The surface this antibody Fv covers is a mostly helical face of a DUF7553 family protein from Haloarculaceae, where charged side chains surround a small hydrophobic patch and a short loop forms one edge.

Target: MASRLAIARDAVQTASERTDDPTVHEQCQSIVQALSGLAGEETLDDDVREGDRLEQLEHQLVKLGDQTDGVVQRQLSVARDNIDRFRQERAPDWESDSQ

Starting Fv: VH: QVQLQQSGPGLVKPSGTLSLTCAVSGASITGGYEPSWVRQSPGRGLEWIGGIYAGGYAVYSPSLKSRVTMSVDQPKNQFSLHLTSVTAADTAVYYCAREEEGFDYWGQGTLVTVSS VL: DIQLTQSPSSLSVSVGDRVTITCRASQAIKKSLAWYQQKPGKAPKLLLYAASKLQSGVPSRFSGSGSGTDFTLTISSLQPEDFATYYCQHYSRYFFFGGGTKVEIK

Folding the sequences together gives this model.
């Protein structure tokens, strides 16, 4: 039922609530805000800009995953999975039936 | 006090579907903890089956992924396990558990025997 | 996949003994390692998490240490109720359990 970007946002929100590292918390909150904006927007001005923003968010999540452990790291992994799948599902050349 | 109470049949025929339910009391199933299923058999020891994450997203053990589904019934504060195409190798004690930095609460366990 | 190797697989000990159980990961993990106690016919009980943090209600004679690949569970003075099987477990995206260590009272 929940969209992939909403699932990713909720996972990063959980990570932000569970971490005791203020830097990780702040970075997670920034990612939550970015995902909320993307999940709430029905129209986008530029598919290339959307792809670039999602790629940057995935990169940030990888770096955070490397800095974290336990529940926090696990939630960030869920977020990455759902962003990656969202991007793959919007890819036109192979959209015919995979996933 | 958080409690996990399991229910479901303890005998399943080969090629059938194993179905178990875990009822949670004393805490909300959506409270940021990951409802999970674990099983234990003499041959394989403790084996994680899967867990449910934020938004109802499930992650399954790669070895069981093709045969397992898990779901949440939020109004009943329950979560369930379905394992299809069972064989004698699936005979085990099945536990539901709640994950937060390890599995801090466990159900009572249900021995499920796969036999004709 | 990460494999967890526990040693010894079993030991016979006396009340009052200091018991040390080891868990070795096949590749480095940070501190996402838990220890469980299981008695026959019962569900496992969480003793320690994050390698060394004591779960609420667990006696202080239980302690844990380690990071990376080598982890230990120590019982400083074994009590009769500590006869059980002990498991280590790594928790990440997937969950991996060690094979267990059976602690038998001599």
């Amino acid at each position: 039922m929940a969209s992939r970007l909403a699932i990713a946002r909720d996972a990063v929100q959980t990570a932000s609530e569970r971490t005791d590292d203020p830097t990780v918390h702040e970075q997670c909150q920034s990612i939550v805000q970015a995902l909320s904006g993307l999940a709430g927007e029905e129209t986008l001005d530029d598919d290339v800009r959307e792809g670039d923003r999602l790629e940057q968010l995935e990169h940030q999540l990888v770096k955070l995953g490397d800095q974290t452990d336990g529940v926090v790291q696990r939630q960030l992994s869920v977020a990455r999975d759902n962003i990656d799948r969202f991007r793959q599902e919007r890819a036109p050349d192979w959209e015919s039936d995979s996933q | 006090q958080v409690q996990l109470q399991q229910s479901g049949p303890g005998l399943v025929k080969p090629s059938g579907t194993l179905s178990l339910t875990c009822a949670v009391s004393g805490a909300s199933i959506t409270g940021g903890y990951e409802p999970s299923w674990v099983r234990q058999s003499p041959g394989r020891g403790l084996e994680w089956i899967g867990g449910i994450y934020a938004g109802g997203y499930a992650v399954y053990s790669p070895s069981l992924k093709s045969r397992v589904t898990m779901s949440v019934d939020q109004p009943k504060n329950q979560f369930s396990l379905h394992l299809t195409s069972v064989t004698a190798a699936d005979t085990a004690v099945y536990y539901c558990a709640r994950e937060e930095e390890g599995f801090d609460y466990w159900g009572q366990g249900t021995l499920v025997t796969v036999s004709s | 996949d990460i494999q967890l190797t526990q040693s010894p697989s079993s030991l016979s000990v006396s009340v009052g003994d200091r018991v040390t159980i080891t868990c070795r990961a096949s590749q480095a993990i940070k501190k996402s390692l838990a220890w469980y106690q299981q008695k026959p016919g019962k569900a496992p009980k969480l003793l320690l998490y994050a390698a060394s943090k004591l779960q609420s209600g667990v006696p202080s004679r239980f302690s844990g240490s380690g990071s990376g690949t080598d982890f230990t569970l120590t019982i400083s003075s074994l009590q009769p109720e500590d006869f059980a099987t002990y498991y280590c477990q790594h928790y990440s995206r997937y969950f991996f359990f060690g094979g267990g260590t059976k602690v038998e009272i001599k």

Antibody residues are marked HC (heavy chain) or LC (light chain) and numbered sequentially along each chain; unmarked residues are the target's. All structures and effects come from comparing computed models, with nothing measured. Each mutant is built on and judged against the incumbent, the best design so far.

The first mutant has asparagine in place of HC Glu99, which forms a salt bridge with Arg74, and threonine in place of LC Tyr91, which rests against Gly70. It is a far better predicted binder and becomes the incumbent. HC Asn99 only grazes Arg74, but LC Thr91 and HC Glu100 gain backbone hydrogen bonds with it, and HC Tyr57 bonds to Asp81. Some bonds to Asp69 disappear. The smaller side chains may let the Fv settle differently around Arg74, though neither swap can be credited alone.

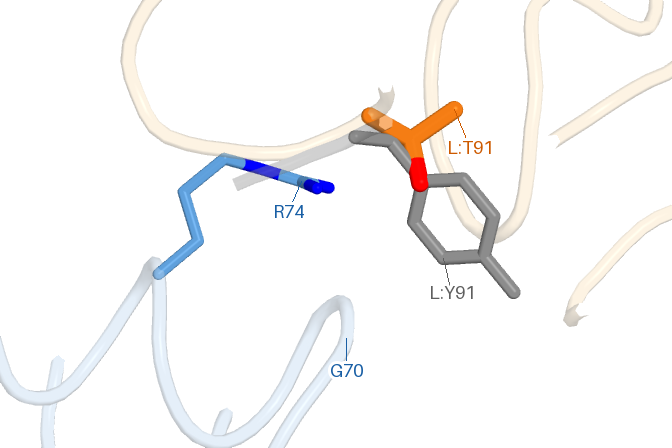
Threonine in place of LC Tyr91, near Gly70 and Arg74, with the old side chain gray, the new one orange and target residues blue. In every panel, a dashed line is a polar contact in that particular model; the text goes by what most predictions agree on, which may be fewer bonds.

Next comes tyrosine in place of LC Arg93, the salt-bridge partner of Asp81. This is expected to reduce affinity. The ring lies against Ser77 and Val78, but the ion pair is gone, as is the bond from LC Thr91 to Arg74. Packing seems an inadequate substitute for charge here.

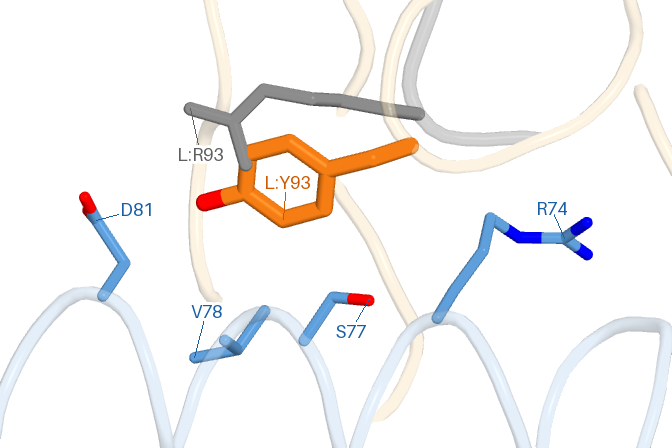
Tyrosine in place of LC Arg93, with Arg74, Ser77, Val78 and Asp81.

Leucine in place of HC Ala54, which brushes Ile7 and Asp10, is paired with phenylalanine in place of HC Tyr57, which covers Ile7, Val78 and Asn82 and bonds to Asp81. The result is a much poorer predicted binder. HC Leu54 reaches Val71 and Gln75, HC Phe57 retains only Ile7 and Val78, and HC Glu100 loses its salt bridge to Arg18. The added bulk, the missing hydroxyl or both could be responsible.

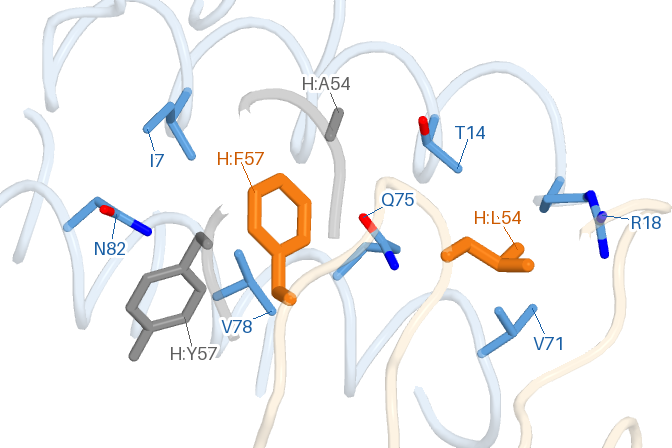
Leucine in place of HC Ala54 and phenylalanine in place of HC Tyr57, with Ile7, Val71, Gln75, Val78 and Asn82.

Phenylalanine in place of LC Arg93 again alters the residue paired with Asp81. Affinity is expected to drop sharply. The ring contacts Ser77, Val78 and Asp81, probably leaving the carboxylate against a greasy surface with no compensating charge.

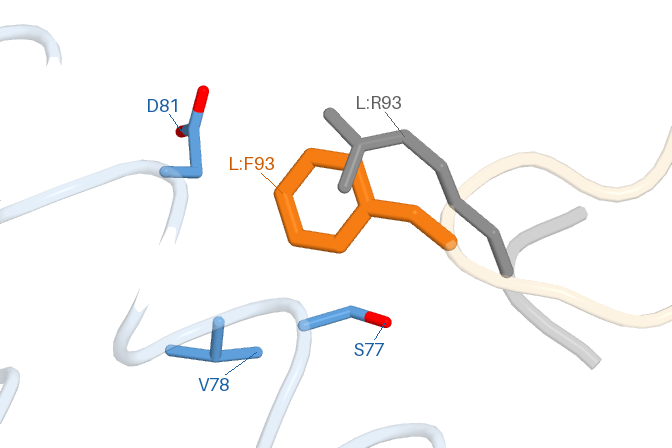
Phenylalanine in place of LC Arg93, with Ser77, Val78 and Asp81.

Another mutant combines histidine in place of HC Tyr33, which skims Arg18, with methionine in place of HC Ala54, lightly touching Ile7 and Asp10. It is a far poorer predicted binder. HC His33 finds no stable partner, while HC Met54 reaches Thr14, Arg18, Val71 and Gln75. The HC Glu100 bridge to Arg18 breaks again, suggesting that a long side chain here displaces the Fv, although the swaps cannot be separated.

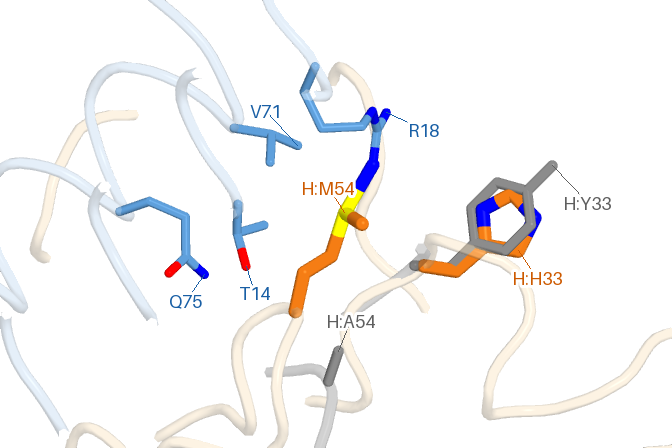
Methionine in place of HC Ala54 and histidine in place of HC Tyr33, with the old binder laid onto the new pose by Thr14, Arg18, Val71 and Gln75.

Glycine goes in place of both HC Glu34, which ion-pairs with Arg74 and hydrogen-bonds to Gln75, and LC Ser92, which just reaches Arg74. Together they are expected to reduce affinity greatly. The complex cannot be modelled reliably, so new contacts are unknown. Losing the acid beside Arg74 is a plausible cause, but glycines may also loosen the loops.

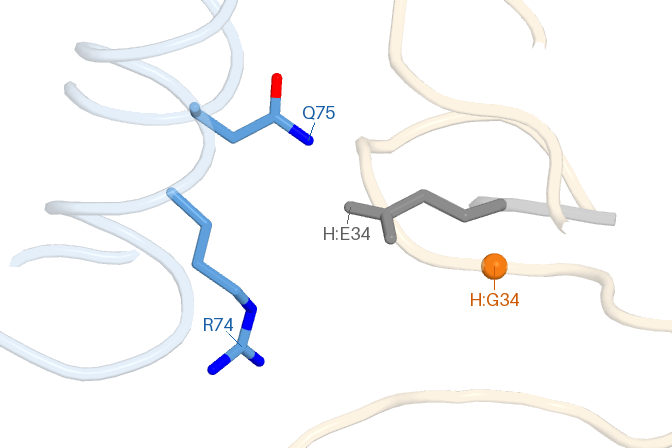
Glycine in place of HC Glu34, with Arg74 and Gln75.

Glycine in place of LC Arg93 removes the side chain that meets Asp81. This too is a much poorer predicted binder. The position makes no lasting contact, and since removal fails as both rings do, the positive charge is probably what counts.

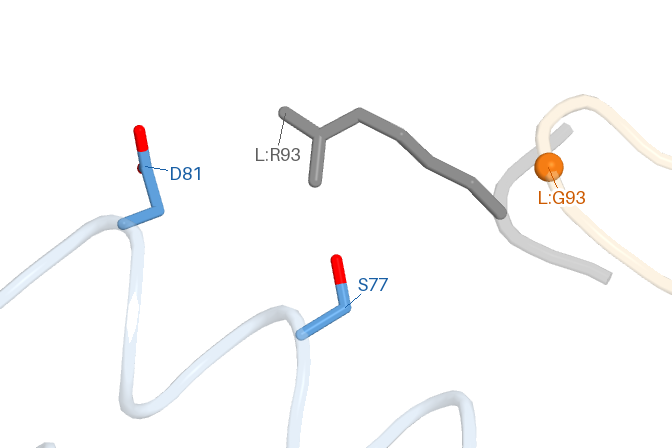
Glycine in place of LC Arg93, with Ser77 and Asp81.

Arginine in place of HC Gly55 changes a position in faint contact with Met1, Ala2 and Ile7. The swap is expected to enhance affinity, and this mutant takes over as incumbent. The arginine lies along Ala6 and Ile7 and forms a salt bridge with Asp10, apparently outweighing repulsion from nearby Arg9. Elsewhere, LC Lys31 regains its backbone bond to Asp69 and LC Arg93 adds a hydrogen bond to Ser77.

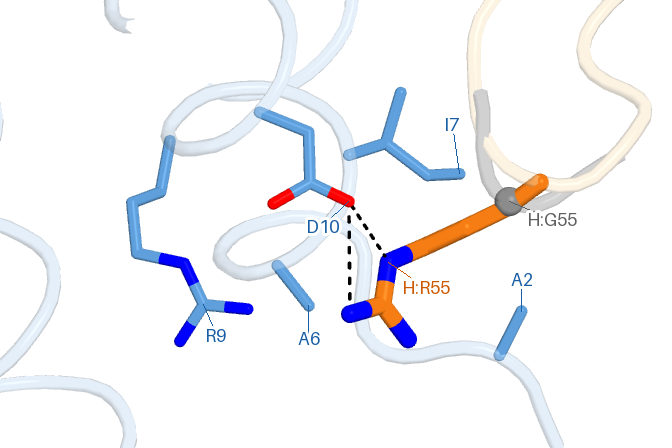
Arginine in place of HC Gly55, with Ala2, Ala6, Ile7, Arg9 and Asp10.

With leucine in place of HC Tyr57, the swap falls on the residue spanning Ile7, Val78 and Asn82 and bonding to Asp81. A large loss of affinity is predicted, and no trustworthy pose emerges. Leucine presumably supplies neither the ring's broad surface nor its polar tip.

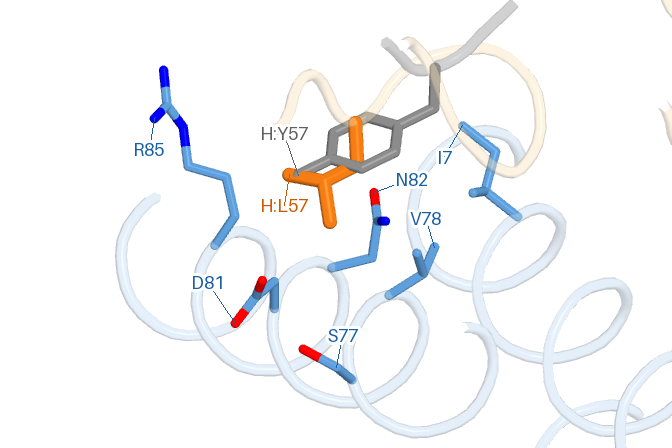
Leucine in place of HC Tyr57, with Ile7, Val78, Asp81 and Asn82.

Alanine in place of HC Tyr53, which sits against Gln75 and Val78, comes with threonine in place of LC Ser32, which bonds to the Gly70 backbone. The pair makes a poorer predicted binder. HC Ala53 offers only a backbone bond to Gln75, LC Thr32 has no steady partner, and HC Arg55 lifts off Ala6 and Ile7. Either the lost ring or the lost bond could account for it.

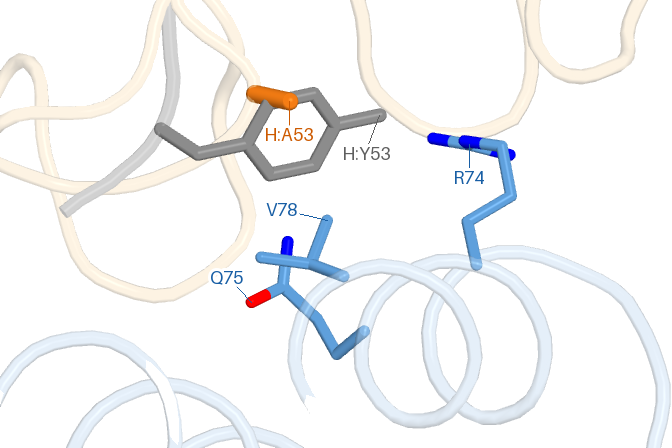
Alanine in place of HC Tyr53, with Arg74, Gln75 and Val78.

Tyrosine in place of HC Gly32, on the fringe of Thr14, Arg18 and Gln75, accompanies aspartate in place of LC Lys30, which touches Asp69 and bonds to the backbone of Asp66 and Thr68. The combination is expected to reduce affinity. HC Tyr32 settles against Thr14 and Arg18, and HC Glu101 pairs with Arg18, but LC Asp30 disengages and its neighbours lose their bonds to Asp69 and Gly70. This acidic stretch likely repels a carboxylate.

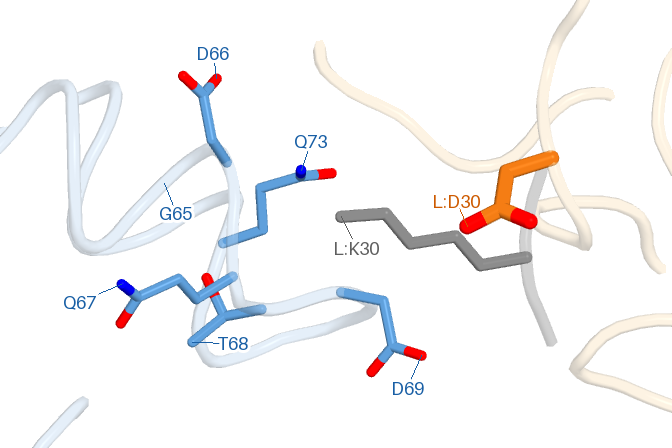
Aspartate in place of LC Lys30, with Asp66, Thr68 and Asp69.

Isoleucine in place of HC Ala54, now resting against Asp10, is tried alone. It yields a far poorer predicted binder. The isoleucine touches Asp10 and Ala11, but HC Tyr53 leaves Gln75, and LC Lys30 and LC Lys31 let go of Asp69. As with leucine and methionine, extra bulk seems to nudge the whole Fv out of position.

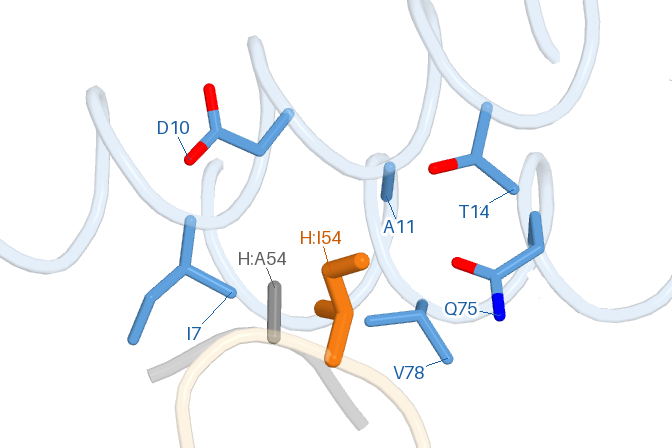
Isoleucine in place of HC Ala54, with Ile7, Asp10, Ala11 and Gln75.

Tyrosine then goes in place of both HC Arg55, which engages Ala6, Ile7 and Asp10, and LC Ser92, at the margin of Gln73 and Arg74. Expected affinity falls steeply. LC Tyr92 meets Gln73 and bonds to Ser77, but HC Tyr55 scarcely reaches Ile7. The missing Asp10 bridge may be the cause, though the light-chain ring could contribute.

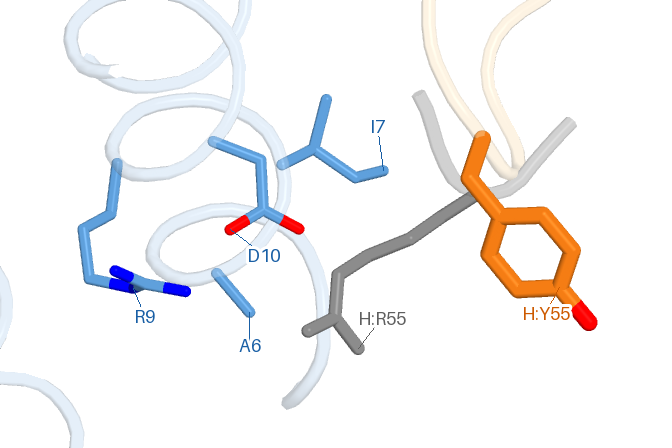
Tyrosine in place of HC Arg55, with Ala6, Ile7, Arg9 and Asp10.

Glutamate in place of HC Tyr33, which skirts Arg18, joins leucine in place of HC Arg55, the partner of Ala6, Ile7 and Asp10. This is a poorer predicted binder. HC Glu33 makes no steady contact, and light-chain contacts with Asp69 and Gly70 slip. HC Leu55 still covers Ala6 and Ile7, hinting that packing without the salt bridge is insufficient, though the glutamate may share the blame.

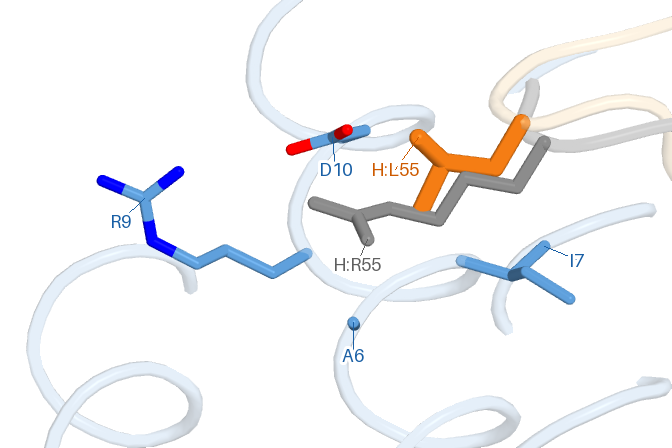
Leucine in place of HC Arg55, with Ala6, Ile7, Arg9 and Asp10.

Leucine in place of LC Phe95 changes a side chain lying against Arg74. It is expected to enhance affinity and is kept. The leucine preserves that contact, and HC Glu34 now nestles against Arg74 too. The smaller residue may allow a closer fit, but the contacts only partly explain the gain.

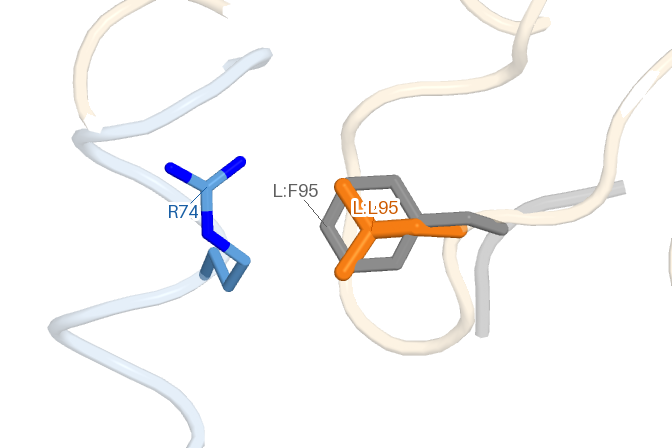
Leucine in place of LC Phe95, with Arg74.

That mutant is the best overall, a far better predicted binder than the starting Fv, with a confidently modelled interface. It carries HC Arg55, HC Asn99, LC Thr91 and LC Leu95.

Final Fv: VH: QVQLQQSGPGLVKPSGTLSLTCAVSGASITGGYEPSWVRQSPGRGLEWIGGIYARGYAVYSPSLKSRVTMSVDQPKNQFSLHLTSVTAADTAVYYCARNEEGFDYWGQGTLVTVSS VL: DIQLTQSPSSLSVSVGDRVTITCRASQAIKKSLAWYQQKPGKAPKLLLYAASKLQSGVPSRFSGSGSGTDFTLTISSLQPEDFATYYCQHTSRYLFFGGGTKVEIK

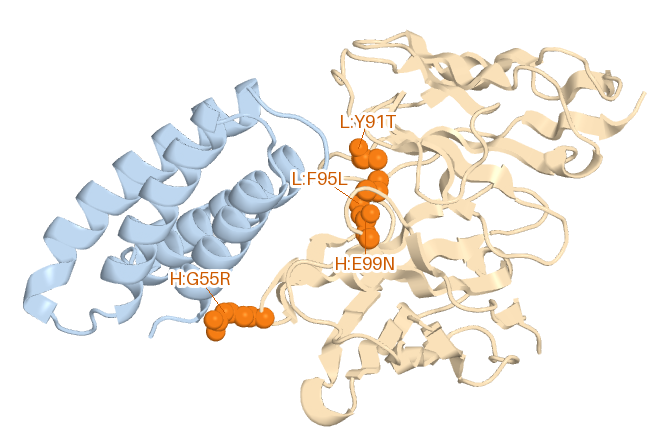
The final complex, target pale blue and binder pale orange, with side chains that differ from the start as orange spheres.

For this target, the predictions favor enclosing Arg74 with an acid at HC 34, a ring at HC 53 and modest side chains at LC 91, LC 95 and HC 99, where a second acid appears dispensable. They favor opposite charges around that centre: arginine at LC 93 for Asp81, arginine at HC 55 for Asp10, glutamate at HC 100 for Arg18, and lysine at LC 30 by the acidic loop. Tyrosine at HC 57 suits the Ile7 and Val78 patch while reaching Asp81. They disfavor bulk at HC 54, uncharged replacements for either arginine and, more tentatively, an acid at LC 30 or the loss of HC Glu34.